# Reading a nanobody interface on an HTH HARE-type domain

A glycine, the one amino acid without a side chain, sits in a helix at this binding site, with a leucine and a tyrosine close by. The target is an HTH HARE-type domain-containing protein from Mycoplasmatota, possibly just one domain of it, and the binder is a nanobody. All structures and effects described here came from computer prediction rather than measurement, and real binding may differ.

Target sequence: MKTMLDLAIEFLSENKDQDYEFDQIFNHVEENLKSSWEANFVSDRNNYEQVRTKKLGELYRLLTVDGSFIRTHEGLWQLNQQKFN

Starting nanobody: QVQLQESGGGLVQAGGSLRLSCAASGNTDDIFLMGWYRQAPGKERELVASIITSRNIKYADSVKGRFTISRDNAKNTVYLQMNSLKPEDTAVYYCAAISPFSDNFDPDDEDAYDYWGQGTQVTVSS

Predicted structure:
């Protein structure tokens, strides 16, 4: 199973000459992990929308702290090319 | 180290419109979610609207269809367009933000918010 980190890097690696909105990265992550999130985190106490909100926060934190990613002045995201050489 | 500054409040007749702005300054990388709360006299503060991105927005039922929240990440500013205002919308409106390092991202939970503005008064006369 690919991690959230793996999927974010995968998405940005396919399109290195573009900067992307957070939503575009999250959509790729969600498309790949939704079934796992439903199986592992959705419960009677914690519906999919609540799980999804937490996953949005987790991805945002990951992009903000991980050295693999750069936030542009316009608020878009790209890979840190120095990290991947 | 984030400062939030509201503007755009004022007095308006019922049926009128106002646009609130909230400018963030300081360490703006520490902002994940932004929202508007309001507090009428003698009442608890309540969520009006929150935004992560244009595709991740939440509204209170009482304002759906009348209020629109938007965010300009380049300017670190969030807006609340308030249309079809009613006297019951009269309140102090607060801008608030949740850090990506918070352990709680629930927009409805006041305790999740790490940063608050000083508030701007909106008064809707009948």
């Amino acid at each position: 199973m690919k991690t959230m980190l793996d999927l974010a890097i995968e998405f940005l690696s396919e399109n290195k000459d573009q900067d992307y909105e957070f939503d575009q990265i999250f959509n790729h992550v969600e498309e790949n992990l939704k079934s796992s999130w439903e199986a592992n985190f959705v419960s009677d106490r914690n519906n999919y929308e609540q799980v999804r909100t937490k996953k949005l926060g987790e991805l945002y934190r990951l992009l903000t702290v991980d050295g693999s990613f750069i936030r542009t002045h316009e608020g878009l995201w790209q890979l840190n090319q120095q990290k991947f050489n | 180290q984030v400062q939030l500054q509201e503007s755009g409040g004022g007095l308006v007749q019922a049926g009128g419109s106002l646009r609130l702005s909230c400018a963030a300054s300081g360490n703006t990388d520490d902002i994940f979610l932004m929202g508007w709360y309001r507090q009428a006299p003698g009442k608890e503060r309540e969520l009006v609207a929150s935004i992560i991105t244009s595709r991740n927005i939440k509204y209170a039922d009482s304002v759906k269809g009348r209020f629109t929240i938007s965010r300009d990440n380049a300017k670190n500013t969030v807006y609340l367009q308030m249309n079809s205002l009613k006297p019951e919308d009269t309140a102090v409106y607060y801008c608030a933000a949740i850090s990506p390092f918070s352990d709680n991202f629930d927009p409805d939970d006041e305790d999740a918010y790490d940063y608050w503005g000083q508030g701007t008064q909106v008064t809707v006369s009948s």

Residues are numbered sequentially along each chain, not by an antibody scheme. In the starting model, the nanobody's CDR1 loop lay by the target's L56, G57, Y60 and R71, CDR2 by D23, R52 and L56, and CDR3 along the helix from K54 to V65. Each mutant was made from the current lead, initially the starting design, and compared with it.

## 1. F105L

The nanobody's F105, in CDR3, rested against the target's K54 and G57. Following F105L, the target was predicted to be bound less well. Leucine only grazed the target's T53 and G57, and the nanobody's I52 lost contact with L56. A glycine leaves the helix surface exposed, and a flat ring probably covered it better than a branched chain.

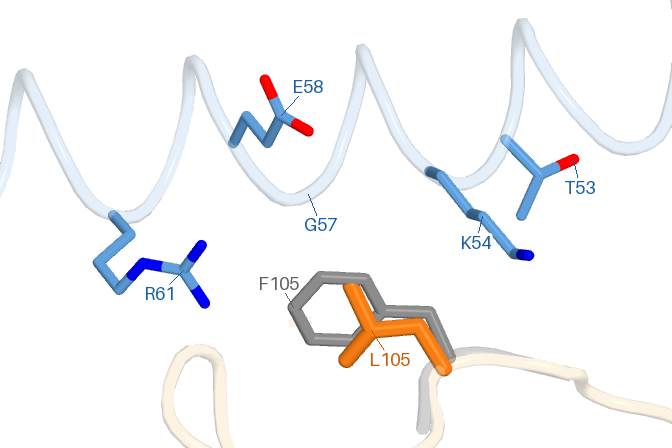
F105L near the target's K54 and G57, with the old side chain gray, the new one orange and target residues blue. In every panel, a dashed line is a polar contact in that particular model; the text follows the consensus of the predictions, so the two can differ.

## 2. F101P

F101, also in CDR3, leaned on the target's R61 and V65. Predicted affinity after F101P turned out far lower. Proline kept no consistent contact, although the nanobody's D29 gained a backbone hydrogen bond to Y60. Besides removing the aromatic ring, a proline directly after P100 may have distorted the loop.

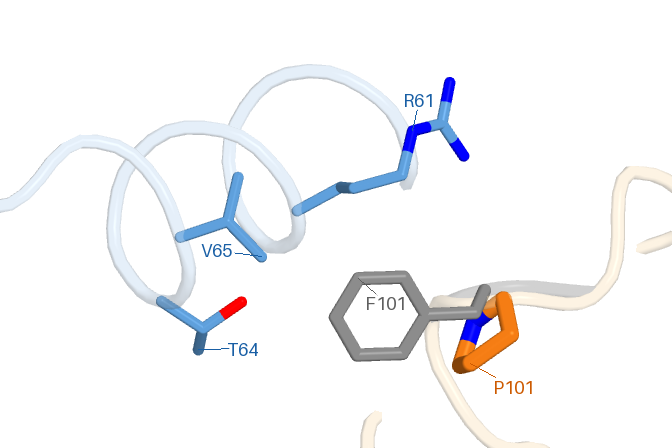
F101P with the target's R61, T64 and V65.

## 3. T53S

The nanobody's T53, in CDR2, touched the target's D23 and hydrogen-bonded to it. With T53S, modelled binding improved, and this mutant became the current lead. Serine kept the hydrogen bond without pressing against D23. The hydroxyl seemed to be the useful part, and removing threonine's methyl group may have eased the fit.

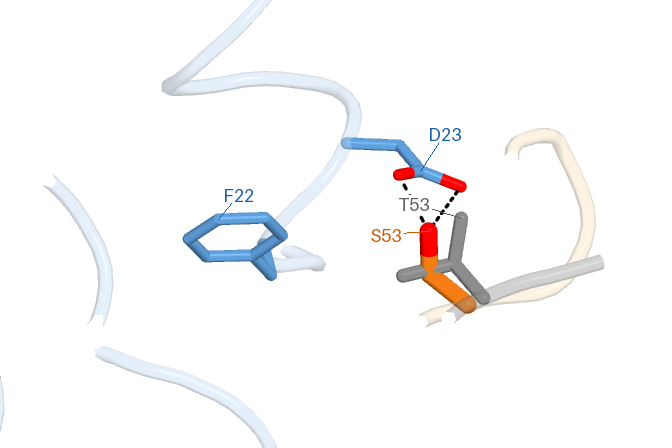
T53S with the target's F22 and D23.

## 4. F101N

F101N replaced the ring lying against the target's R61 and V65 with a small amide. It tended to worsen predicted binding. Asparagine merely brushed R61 and no longer reached V65, so it was probably too short and polar to cover this patch.

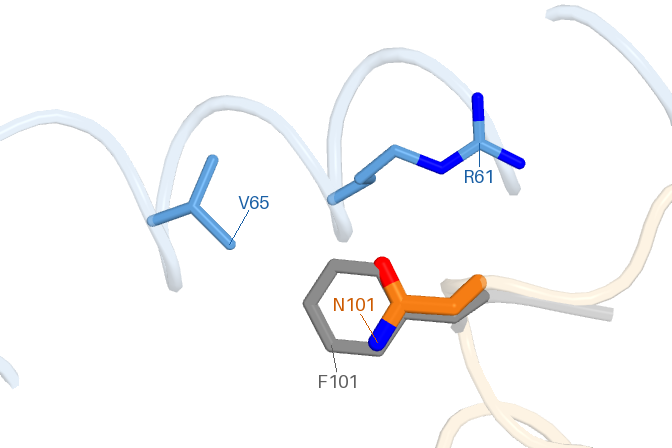
F101N with the target's R61 and V65.

## 5. D29A

D29, in CDR1, formed a salt bridge with the target's R71. Following D29A, the target was expected to be bound about as well as by the current lead, which stayed in place. Alanine lost the bridge and only skimmed T64. Exposed ion pairs often contribute little because water competes for both charges, which may have applied here.

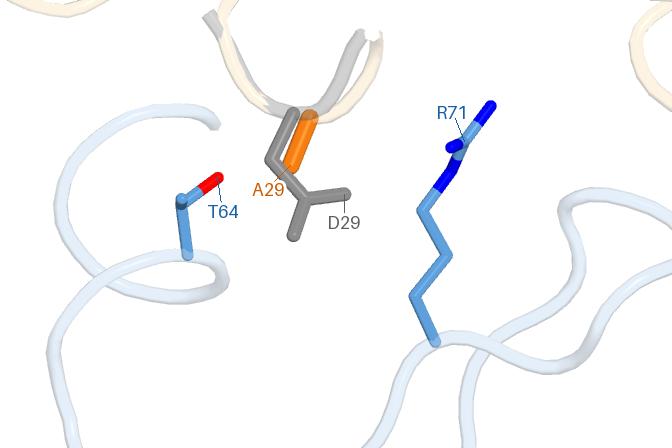
D29A with the target's T64 and R71.

## 6. R55S

R55, in CDR2, lay against the target's D23 and made a backbone hydrogen bond to it. Computed affinity after R55S was essentially unchanged, and the replacement was not kept. Serine preserved both interactions and added a side-chain hydrogen bond to D23. Arginine's positive charge therefore appeared dispensable, even beside an aspartate.

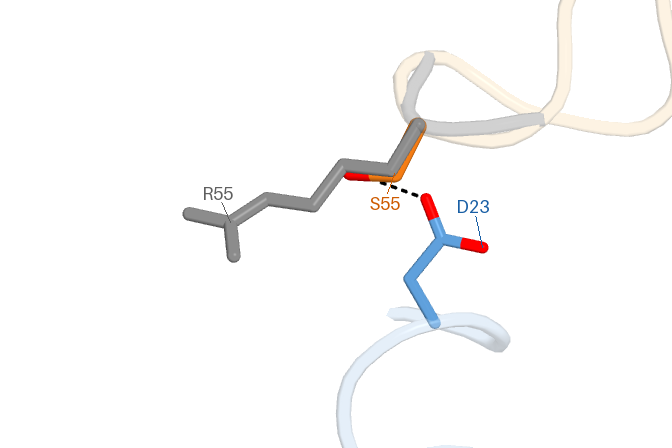
R55S with the target's D23.

## 7. D29E

D29E lengthened the acidic side chain paired with the target's R71 by one carbon. Predicted binding held steady, leaving the current lead unchanged. Glutamate made only glancing contact with Y60, T64 and R71. Keeping the charge did not keep the salt bridge, and again its loss seemed to cost little.

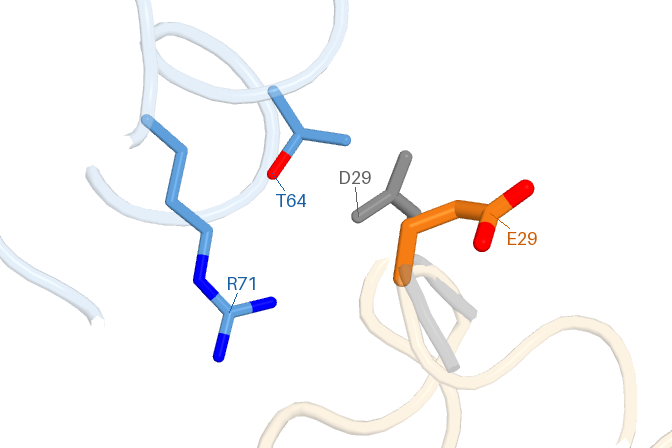
D29E with the target's T64 and R71.

## 8. I31V

I31, in CDR1, reached the target's Y60 through a backbone hydrogen bond. I31V tended to leave modelled binding alone and was not carried forward. Valine retained that bond, while the nanobody's D29 picked up contact with T64. A main-chain interaction would plausibly be indifferent to trimming the side chain.

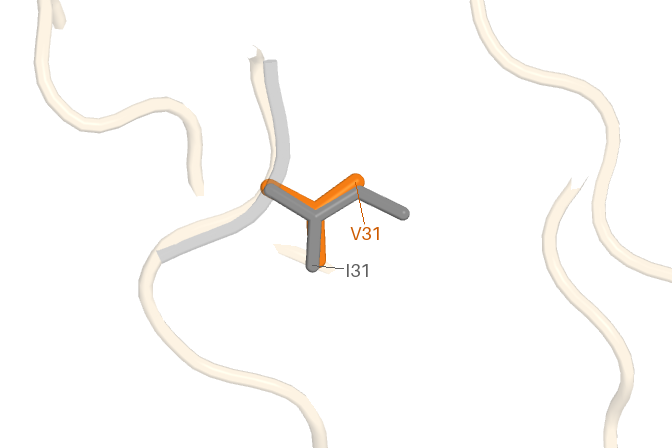
I31V, with no target residue close enough to be drawn.

## 9. F101L

F101L put an aliphatic side chain where the ring had met the target's R61 and V65. The mutant was predicted to bind less well than the current lead. Leucine still lay against R61 but lost V65, suggesting that hydrophobicity was not enough without the ring's reach.

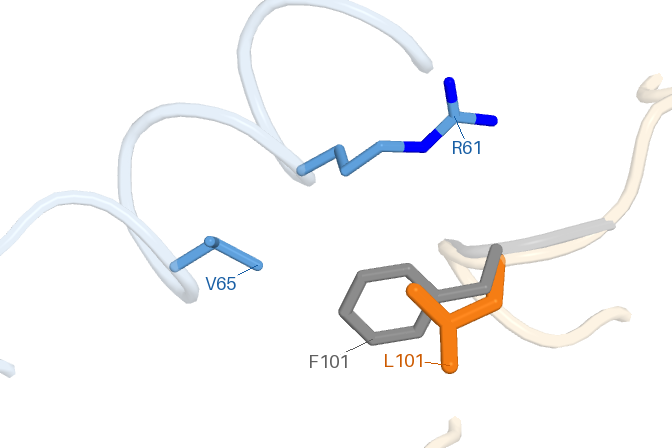
F101L with the target's R61 and V65.

## 10. D29T

D29T exchanged the acidic partner of the target's R71 for a neutral, polar residue. Expected affinity turned out about the same, so the current lead stood. Threonine had only marginal contact with Y60, T64 and R71. As with alanine and glutamate, the interface appeared to manage without the salt bridge.

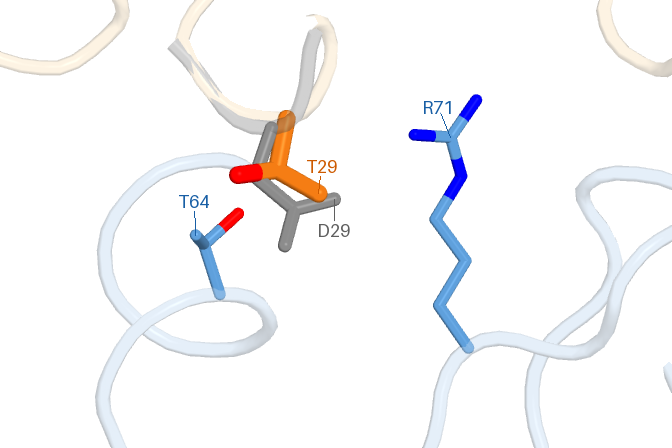
D29T with the target's T64 and R71.

## 11. F32I

F32, in CDR1, nestled against the target's L56, G57 and Y60. With F32I, predicted binding weakened sharply. The mutant could not be placed reliably on the target, so its contacts were unknown. Presumably the shorter, branched isoleucine could not fill the hollow that the glycine left between its larger neighbours.

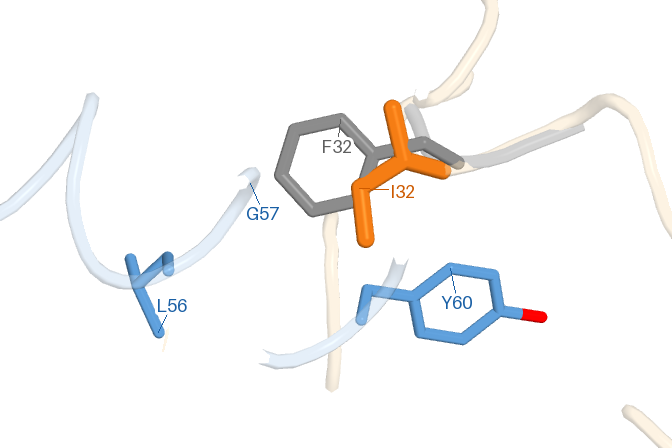
F32I with the target's L56, G57 and Y60.

## 12. S53F

The current lead's S53 hydrogen-bonded to the target's D23. S53F, which put a bulky ring there, tended to worsen computed binding. Phenylalanine gave up that bond and met F22 and Y60 instead. Elsewhere, the nanobody's D29 gained a backbone hydrogen bond to Y60 and F105 reached the target's T53, but F101 lost V65 and S102 lost its backbone hydrogen bond to R61. The extra bulk may have shifted the nanobody at CDR3's expense.

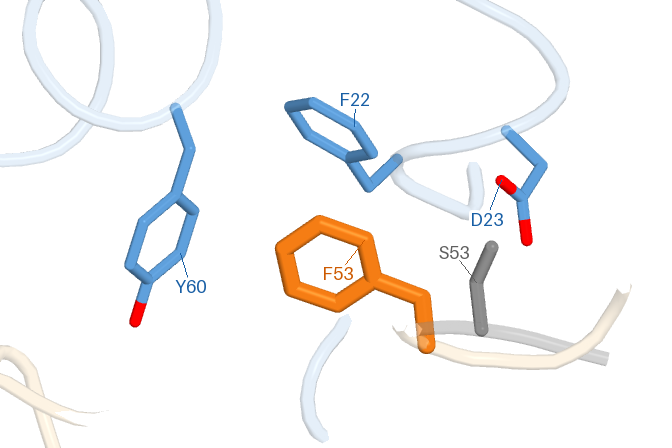
S53F with the target's F22, D23 and Y60.

## 13. F105R

F105R placed a positive side chain where the ring had covered the target's K54 and G57. The target was predicted to be bound far less well. Arginine still touched G57 but came close to the target's R61, and the nanobody's S102 lost its backbone hydrogen bond to that residue. Charge repulsion probably compounded the loss of the ring.

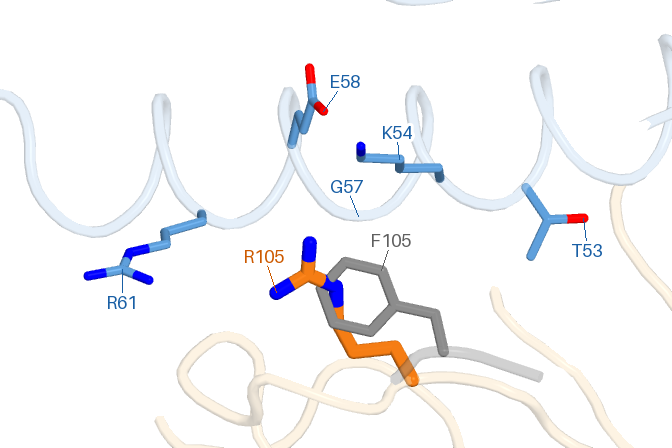
F105R with the target's K54, G57 and R61.

## 14. F101E

F101E introduced an acid in place of the ring contacting the target's R61 and V65. Modelled affinity turned out lower. Glutamate lay along R61 and formed a salt bridge with it, but the V65 contact disappeared, as did the backbone hydrogen bond from the nanobody's S102 to R61. Charge pairing apparently could not make up for broad nonpolar contact.

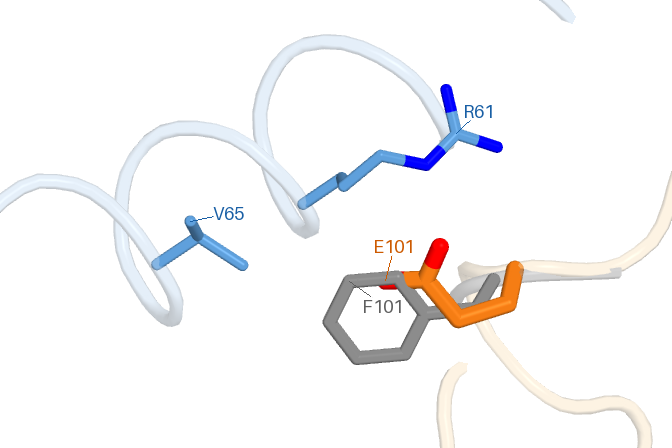
F101E with the target's R61 and V65.

## 15. F32R

F32R put a long, charged side chain where phenylalanine had met the target's L56, G57 and Y60. Predicted binding weakened greatly, and no trustworthy arrangement of the complex emerged. There were thus no contacts to interpret, though a flexible cation would likely suit this largely nonpolar surface poorly.

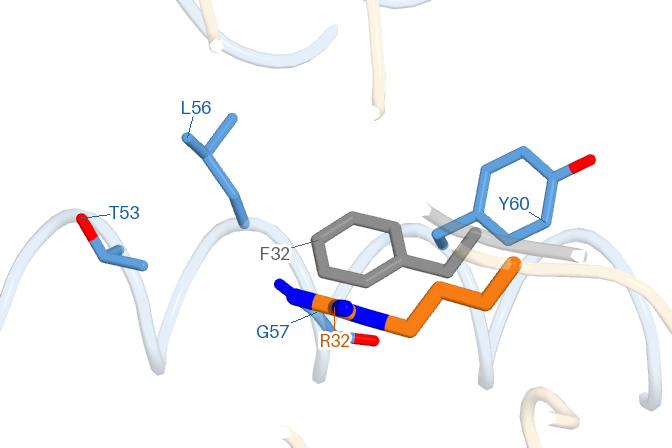
F32R with the target's L56, G57 and Y60.

## 16. F32Y

F32Y added a hydroxyl to the ring lying against the target's L56, G57 and Y60. It tended to improve predicted binding and became the current lead, with T53S retained. Tyrosine kept those contacts and hydrogen-bonded to the backbone of G57, which probably helped anchor the ring.

The surroundings also adjusted. The nanobody's framework N73 met the target's G75, and F105 reached E58 and R61. Meanwhile I31 lost its backbone hydrogen bond to Y60, and P100 no longer pressed against R61.

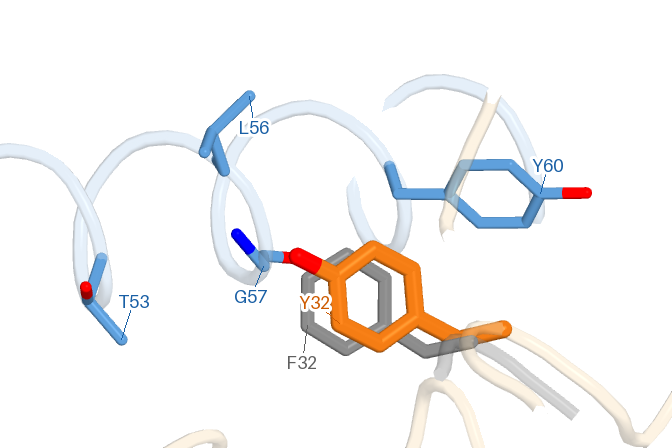
F32Y with the target's L56, G57 and Y60.

## 17. R55V

R55 still touched the target's D23 and made a backbone hydrogen bond to it. Following R55V, the target was expected to be bound far less well than by the current lead. Valine touched D23 without that bond, the nanobody's S54 lost its backbone and side-chain hydrogen bonds to D23, and I52 lost L56. Since serine had been tolerated in the previous lead, valine's branching near the backbone was a likelier cause than the missing charge.

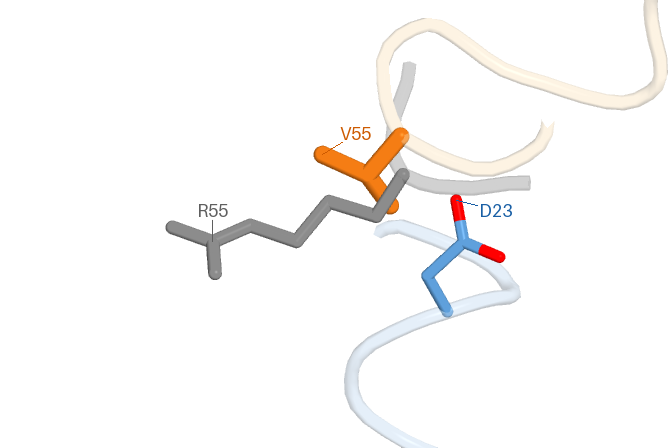
R55V with the target's D23.

## 18. S53K

S53K replaced the serine hydrogen-bonded to the target's D23 with lysine. Computed affinity turned out far lower, and the prediction settled on no dependable binding position. Although lysine can pair with aspartate, this result and S53F suggested that there was little room for a large side chain.

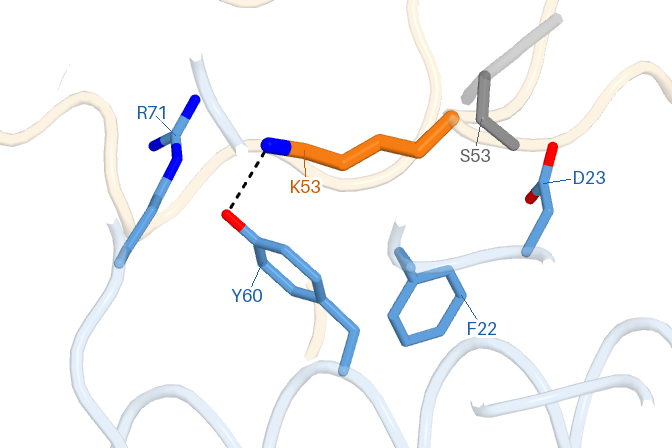
S53K with the target's F22, D23, Y60 and R71.

## What this target wants

The best design overall was T53S/F32Y. It was predicted to bind far better than the starting nanobody, with a confidently modelled interface.

Final nanobody: QVQLQESGGGLVQAGGSLRLSCAASGNTDDIYLMGWYRQAPGKERELVASIISSRNIKYADSVKGRFTISRDNAKNTVYLQMNSLKPEDTAVYYCAAISPFSDNFDPDDEDAYDYWGQGTQVTVSS

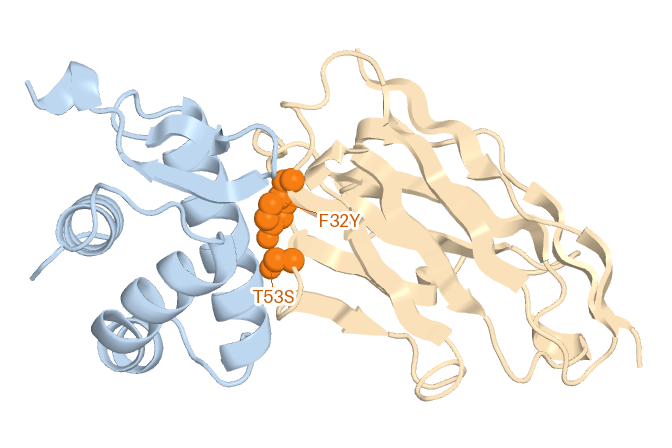
The final complex, with the target pale blue, the nanobody pale orange and the side chains changed by T53S/F32Y as orange spheres.

The predictions favored aromatic rings along the target's helix. Nanobody position 32 needed one over L56, G57 and Y60, preferably tyrosine with its hydrogen bond to the G57 backbone. Phenylalanine was best among the residues tried at 101, covering R61, T64 and V65, and at 105, covering G57, E58 and R61. Aliphatic or charged substitutes fared worse at all three positions.

Around the target's D23, the predictions favored a small hydroxyl side chain at nanobody position 53, and arginine or serine at 55. In the final model, the nanobody's S53, S54, R55 and N56 all hydrogen-bonded to that aspartate. Nanobody position 29 accepted every replacement tried, and 31 accepted valine.

The predictions argued against bulk at 53, valine at 55, proline at 101 and a positive charge at 105, near the target's R61. Overall, they favored well-fitted rings and an intact hydrogen-bond network over added salt bridges.